# Tuning a minibinder against a bacterial DUF4936 protein

The target, a bacterial DUF4936 domain-containing protein: MLTVFIEYKLDTEKRSHALQLLASMAERMEALGAHQYRLMEGLDQPGLFVETFEVETVQIYEDIKANRLADQDFCDCISGGATKLHVWAFRPVELG

The starting binder, 80 residues long: LSSRRLRKFAIKFLRRYFRRHPELLEKEELSREEEEEIVREAIRAIVRRYPEASRFSDRKKRFMAEAVSQLVRRAFRRAQ

Predicted starting complex, target first:
């Protein structure tokens, strides 16, 4: 199981449109193989958003990353555009 | 009906599909029309196996089609 984080800052003028797209993002990501989707905004950083969810395989992660980077309607709402959509995946670390 | 079950079913269907259509694997990539036809066939198979999928909202059907489309492209590359 991998944990995925998607982080970006929304353009202030496009926040309302982005939130409309985000309203169905959990359902969309779950159809692509995500689990336990959460959407969060920075406590002290207005407009900074983090999405997090779990995926079973690297292939699901790669497909979601490609899907999100190709989503022009959403990426146009990001301050700095698609190059500022940061997507990372993390594997669990076994301790001791 | 979970997305995990739908994805597992779709992956199985697509593996058989490319086995039955080896001529498609002689190409470097699928045309838009070929991909759309394979997506339609996979969704038809999903609805036959899981009839409740025919009652999904328009939004949920759109997201399912998007997910199946990504699975088609991945299955094609894996079969090559």
């Amino acid at each position: 199981m991998l944990t995925v984080f998607i982080e970006y800052k929304l353009d202030t003028e496009k926040r309302s449109h982005a939130l409309q797209l985000l309203a169905s993002m959990a359902e969309r990501m779950e159809a692509l193989g995500a689990h336990q989707y959460r959407l969060m905004e920075g406590l002290d950083q207005p407009g900074l958003f983090v999405e997090t969810f779990e995926v079973e395989t690297v292939q699901i992660y790669e497909d979601i990353k490609a899907n999100r980077l190709a989503d022009q309607d959403f990426c146009d709402c990001i301050s700095g555009g698609a190059t500022k959509l940061h997507v990372w995946a993390f594997r669990p670390v076994e301790l001791g | 009906l979970s997305s995990r079950r739908l994805r597992k079913f779709a992956i199985k269907f697509l593996r058989r599909y490319f086995r039955r259509h080896p001529e498609l694997l002689e190409k470097e990539e699928l045309s838009r029309e070929e991909e759309e036809e394979i997506v339609r066939e996979a969704i038809r198979a999903i609805v036959r196996r899981y009839p409740e999928a025919s009652r999904f909202s328009d939004r949920k059907k759109r997201f399912m089609a998007e997910a199946v489309s990504q699975l088609v492209r991945r299955a094609f590359r894996r079969a090559q």

The site is largely helical and rich in acidic side chains, including target E27, E30, E56, E62 and D63. Among them lie the basic target R28 and a small nonpolar patch at target A31 and L32.

The binder meets it with helix 1 (S3, R4, R7) and helix 5 (R59, F63, E66, A67, Q70, R74). Residues below belong to the binder unless marked as the target's. All structures and changes in binding are computed predictions, not measurements.

## Round 1

Given S3E+R59I+K60R, the variant is expected to fall far short of the starting design in binding. S3 hydrogen-bonds to the backbone of target E30, while R59 forms a salt bridge with target E27, which K60 only grazes. The variant cannot be placed reliably, but adding an acid and removing a bridging arginine plausibly suits this acidic patch poorly.

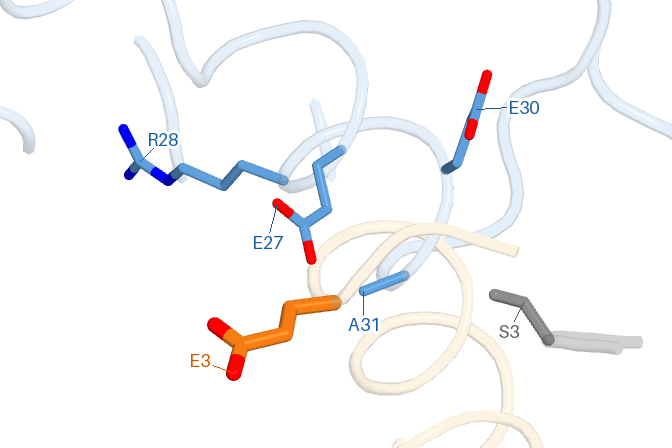
S3E overlaid on the earlier pose, with the old side chain gray, the new one orange, and target E27, R28, E30 and A31 blue. Dashes in these pictures mark polar contacts in a single prediction; the text counts only contacts that most of the models share.

## Round 2

Note that R16E+Q70N is expected to strengthen the complex greatly, making this the running best. Position 16, in helix 1, has no lasting target contact before or after. N70 keeps glutamine's packing against target D63 and adds a hydrogen bond to target N67.

Nearby, E66 trades its own hydrogen bond to target N67 for packing against target L32 and N67. S3 gains contact with target A31, while R7 loses its packing with target L32 and G33. The shorter amide at 70 may fit better, though neither mutation is tested alone.

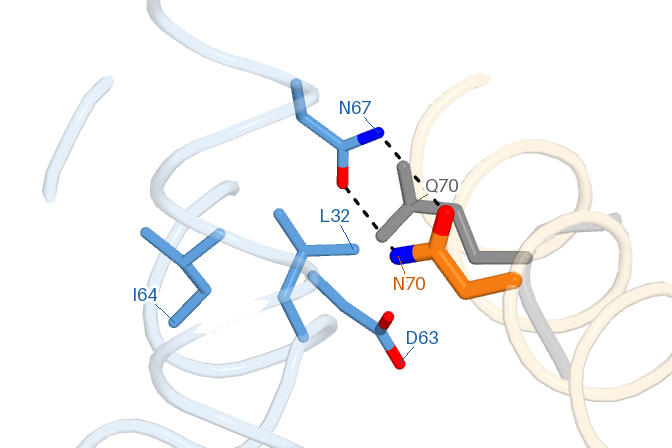
Q70N beside target L32, D63, I64 and N67.

## Round 3

As a result of Y50F+R55Q, predicted affinity is lost, and the pair is dropped. Neither loop position 50 nor position 55 in helix 4 steadily touches the target in either form, so the contacts leave this unexplained.

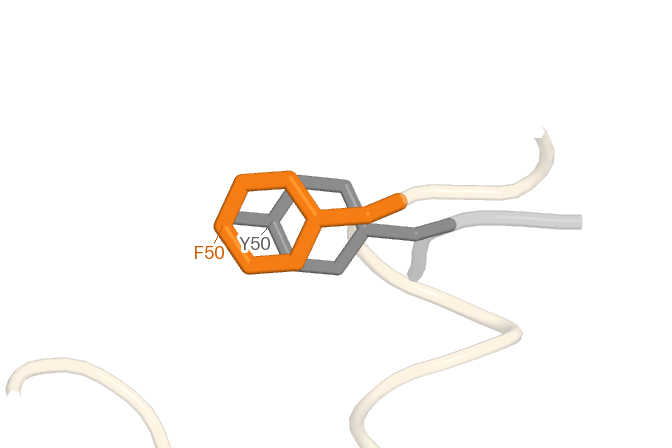
Y50F, with no target residue close enough to draw.

## Round 4

Modeling suggests that with K60M+F63D the binder loses much of its affinity. K60 is peripheral, but the F63 ring rests against target S24, E27 and R28. No dependable pose emerges, perhaps because aspartate removes that broad surface and brings negative charge near target E27.

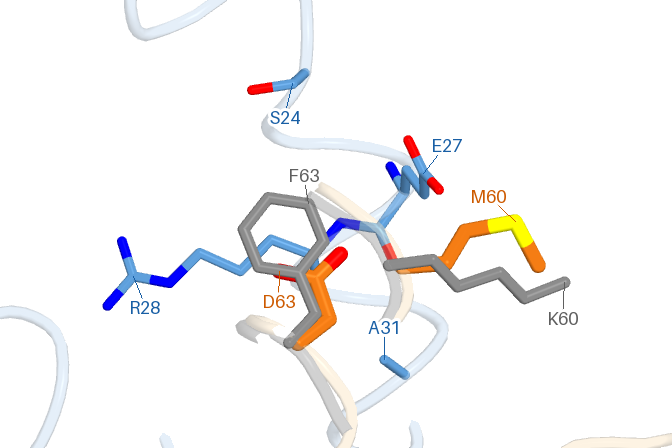
K60M+F63D overlaid near target S24, E27 and R28.

## Round 5

Given R7P+F63Y+R74P, binding is expected to fall far below the running best. R7 touches target I60, while R74 bonds to the backbone of target Q59 and pairs with target D63. Proline cannot offer arginine's reach or charge and may distort both helices, obscuring the effect of tyrosine's extra hydroxyl.

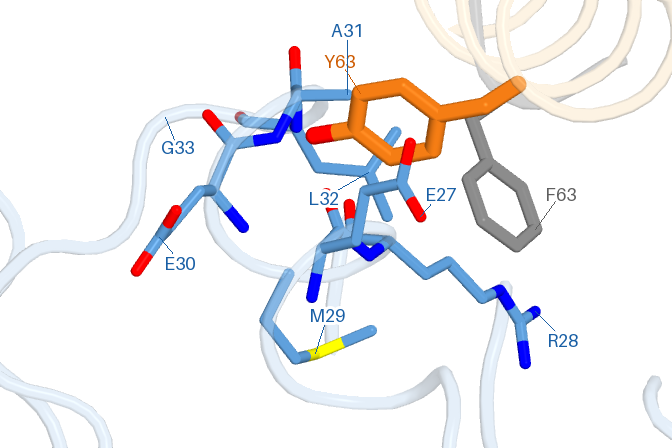
F63Y overlaid near target E27, R28 and A31.

## Round 6

R5E+Y50F+R55Q is expected to weaken the complex severely. None of the original residues holds a steady target contact, yet the variant has no trustworthy pose. Comparison with round 3 suggests that R5E, in helix 1, is costly in this particular combination, for reasons the contacts do not reveal.

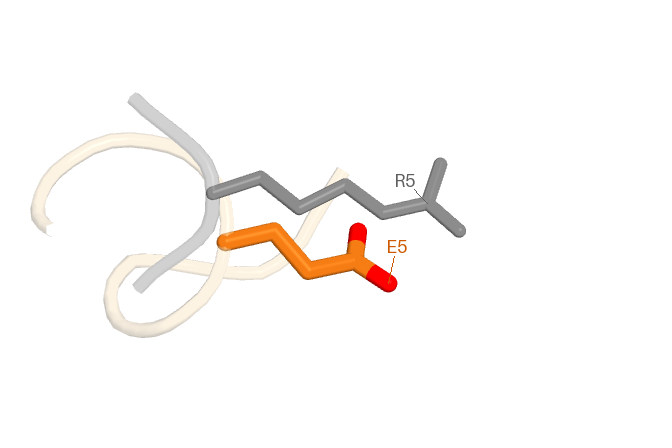
R5E, with no target residue nearby.

## Round 7

As a result of R74D+R77H, predicted affinity drops sharply. R77, in helix 5, has no regular partner, but R74 forms a salt bridge with target D63. A short acid at 74 probably turns attraction into repulsion.

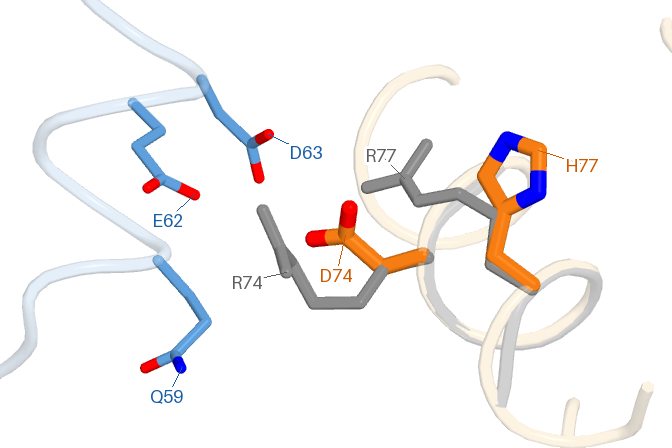
R74D+R77H overlaid near target Q59, E62 and D63.

## Round 8

Modeling suggests that R7K+F63I+R73A costs a great deal of affinity. Beforehand, R7 contacts target I60, F63 covers target S24, E27 and R28, and R73 brushes target N67. The new contacts are uncertain, but branched isoleucine may be a poor substitute for a flat ring.

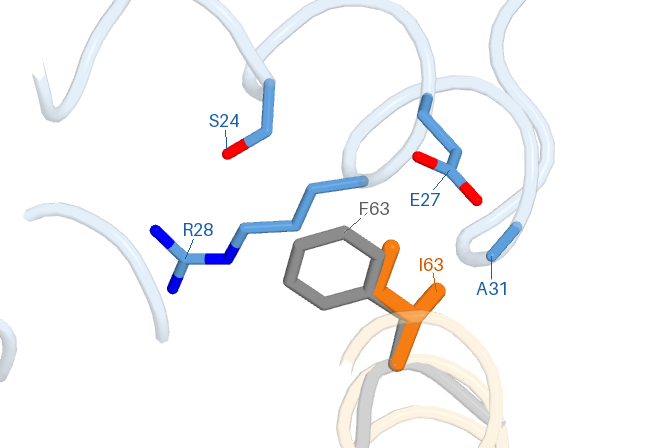
F63I overlaid near target S24, E27 and R28.

## Round 9

Given F63W+E66A+N70F, the variant is expected to bind far less well than the running best. It gives up the groups that form a salt bridge to target R28 (E66) and a hydrogen bond to target N67 (N70). Added aromatic bulk apparently cannot compensate, and may crowd the interface.

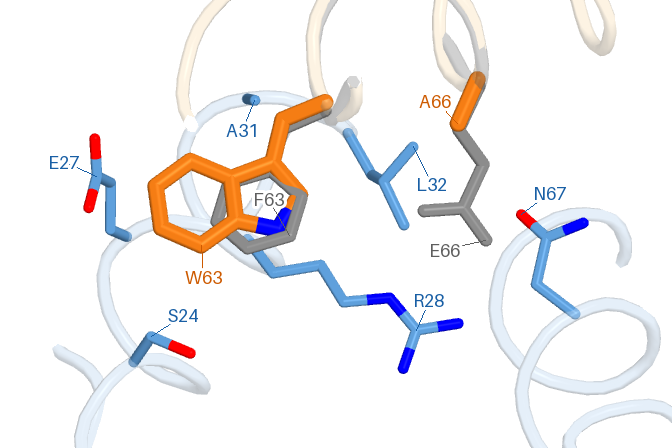
F63W+E66A overlaid near target E27, R28, L32 and N67.

## Round 10

Note that R59Q+F63L+R77N is expected to weaken the complex greatly. R59 lies against target S24 and pairs with target E27, a charge pairing that glutamine cannot supply. Leucine keeps position 63 nonpolar but offers less surface, so either change could contribute.

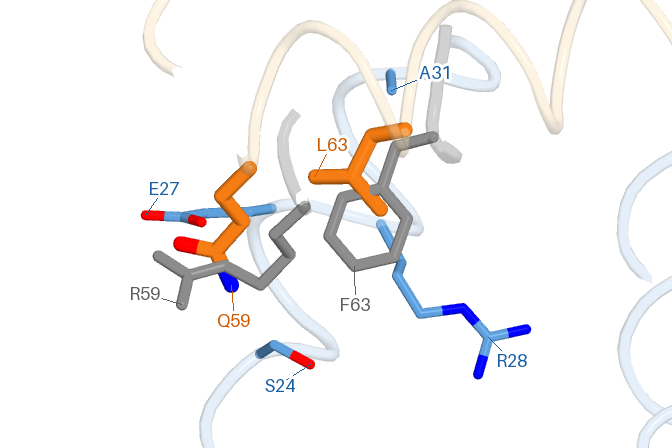
R59Q+F63L beside target S24, E27 and R28.

## Round 11

As a result of F63Y+E66W, much predicted affinity is lost. Both original residues engage target R28, one by packing and one by charge. The variant has no clear placement, possibly because tryptophan removes the salt bridge and needs more room beside target L32 and N67.

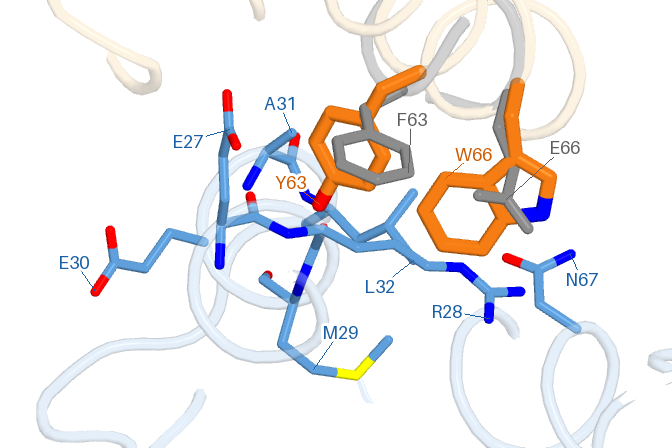
F63Y+E66W overlaid near target R28, L32 and N67.

## Round 12

Modeling suggests that with R4Y+R7H+E66Y the binder suffers a large loss of affinity. Neutral tyrosines cannot sustain the salt bridges from R4 to target E56 and from E66 to target R28, and histidine may not reach target I60. Their separate costs are unknown.

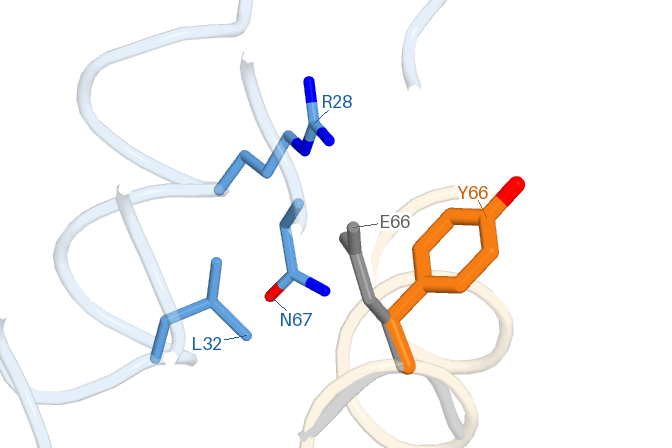
E66Y overlaid near target R28, L32 and N67.

## Round 13

Given R59A+N70L+R74Q, binding is expected to trail the running best by a wide margin. These positions make polar links along helix 5 to target E27, N67 and D63, respectively. Removing the charges and the N70 amide likely loosens the helix along its length.

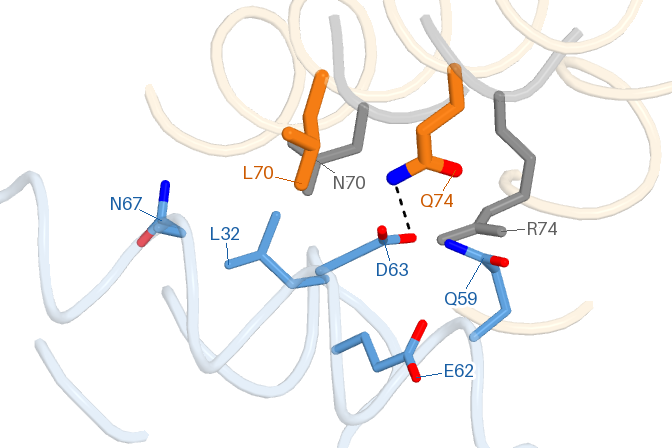
N70L+R74Q beside target Q59, D63 and N67.

## Round 14

R73A+R78E is expected to weaken the complex. The two helix 5 arginines only skim target N67 and Q59, respectively, and their replacements make no lasting contact. Positive charge at the rim may help near an acidic surface even without a salt bridge.

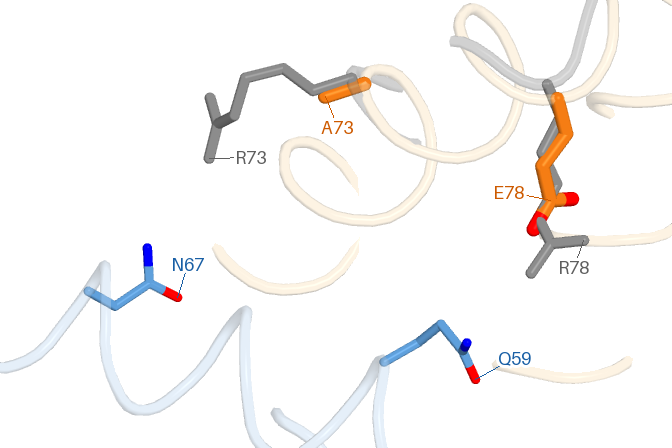
R73A+R78E beside target Q59 and N67.

## Round 15

As a result of F63W+A67T, computed affinity falls steeply. A67 lightly touches target A31 and L32, one helical turn from F63. Both replacements are larger, so crowding is plausible, although there is no reliable pose to confirm it.

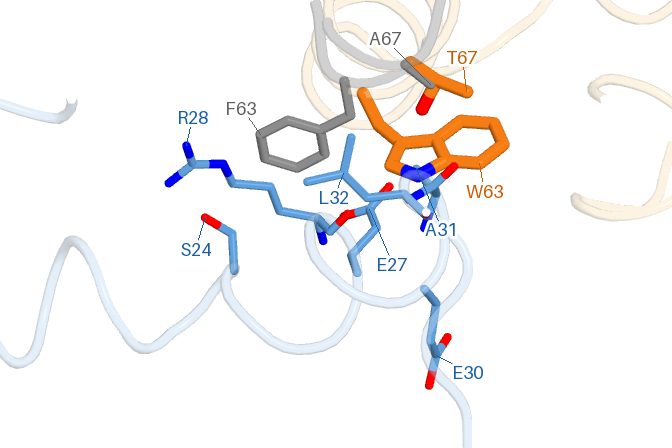
F63W+A67T overlaid near target R28, A31 and L32.

## Round 16

Modeling suggests that R7F+A67F+R74E sharply reduces affinity. Rings replace the arginine touching target I60 and the small alanine facing target A31 and L32, while the partner of target D63 reverses charge. Poor fit and repulsion could both contribute.

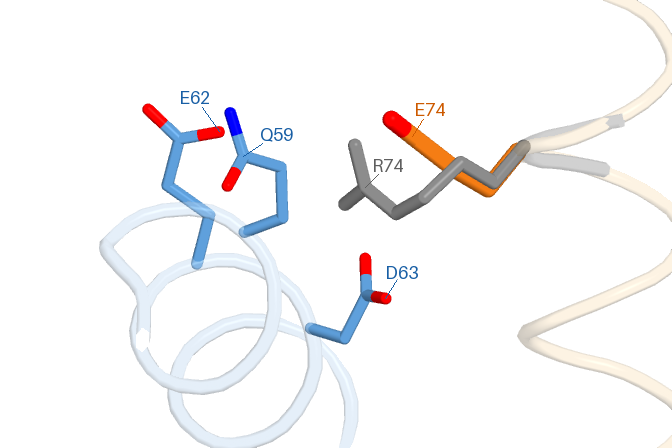
R74E overlaid near target Q59, E62 and D63.

## Round 17

Given R7F+R74H, the variant is expected to bind far more weakly than the running best, still the round 2 design. Histidine is shorter than arginine and mostly neutral, so it probably cannot maintain the bridge to target D63. Phenylalanine also removes the flexible, charged side chain beside target I60.

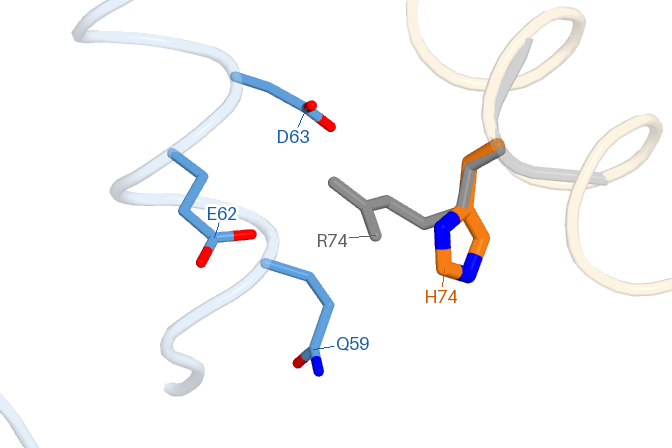
R74H overlaid near target Q59, E62 and D63.

## Round 18

Note that R5E+I11R+V68I is expected to strengthen the complex, and the variant becomes the running best. Positions 5 and 11 in helix 1 and 68 in helix 5 make no steady target contact before or after. However, R7 gains hydrogen bonds to the backbone of target E30 and A31, and packs against target L32.

The mutations may therefore act indirectly, by adjusting how helix 1 sits. None can take sole credit, and R5E's presence in round 6 suggests that its company matters.

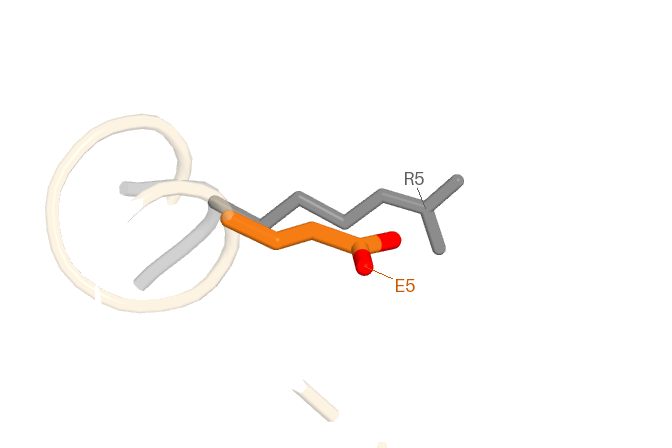
R5E, with no target residue within drawing range.

## Round 19

As a result of R7K+R74Q, a great deal of predicted affinity is lost, and the running best stands. Lysine keeps the charge at 7 but lacks arginine's forked head, which suits bonding to the backbone of both target E30 and A31. Glutamine cannot reproduce R74's salt bridges, now to both target E62 and D63. Either loss could explain why no convincing pose is found.

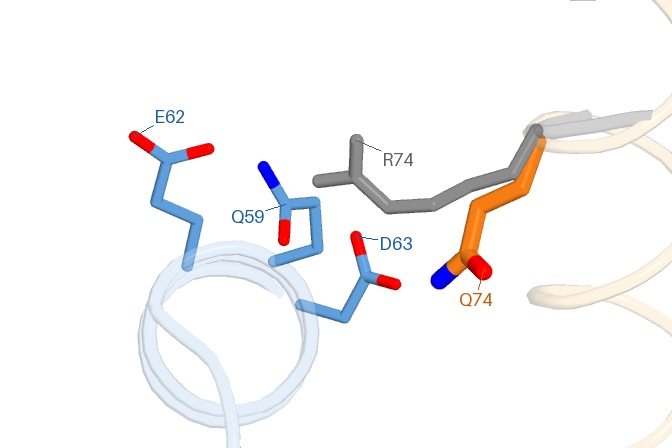
R74Q overlaid near target Q59, E62 and D63.

## What this target wants

The overall best is the round 18 design, which carries R5E+I11R+R16E+V68I+Q70N. Its interface is confidently modeled, and it is predicted to bind far better than the start.

Its sequence: LSSRELRKFARKFLREYFRRHPELLEKEELSREEEEEIVREAIRAIVRRYPEASRFSDRKKRFMAEAISNLVRRAFRRAQ

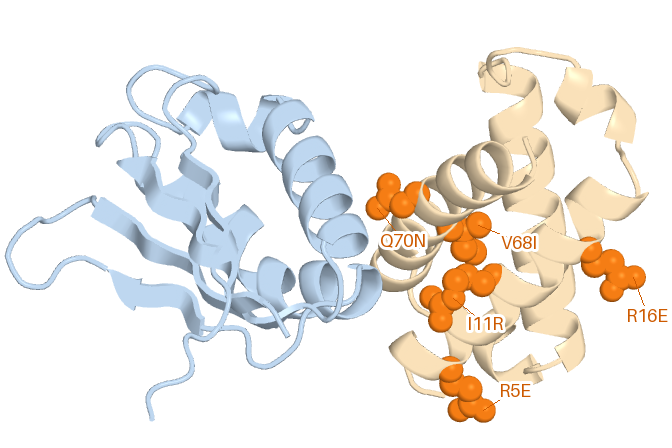
The whole final complex, with the target pale blue, the binder pale orange, and side chains that differ from the start as orange spheres.

The predictions favor arginines facing the target's acids: R4 for target E56, R59 for target E27, and R74 for target E62 and D63. E66 supplies the opposite charge for target R28. In helix 1, the S3 hydroxyl and the long R7 side chain suit hydrogen bonding to the target backbone around E30 and A31.

Along helix 5, they favor phenylalanine at 63 against target S24, E27 and R28, a small residue at 67 against target L32, and a short amide at 70 bonding to target N67. Every variant altering R7, R59, F63, E66, A67 or R74 is predicted to bind far worse, although each carries several mutations, so individual requirements remain inferences.

The predictions argue against neutralizing or reversing paired charges, adding bulk at the center, and putting proline in the contact helices. They favor preserving these contacts while exploring the positions around them, where changes can help or hurt without touching the target.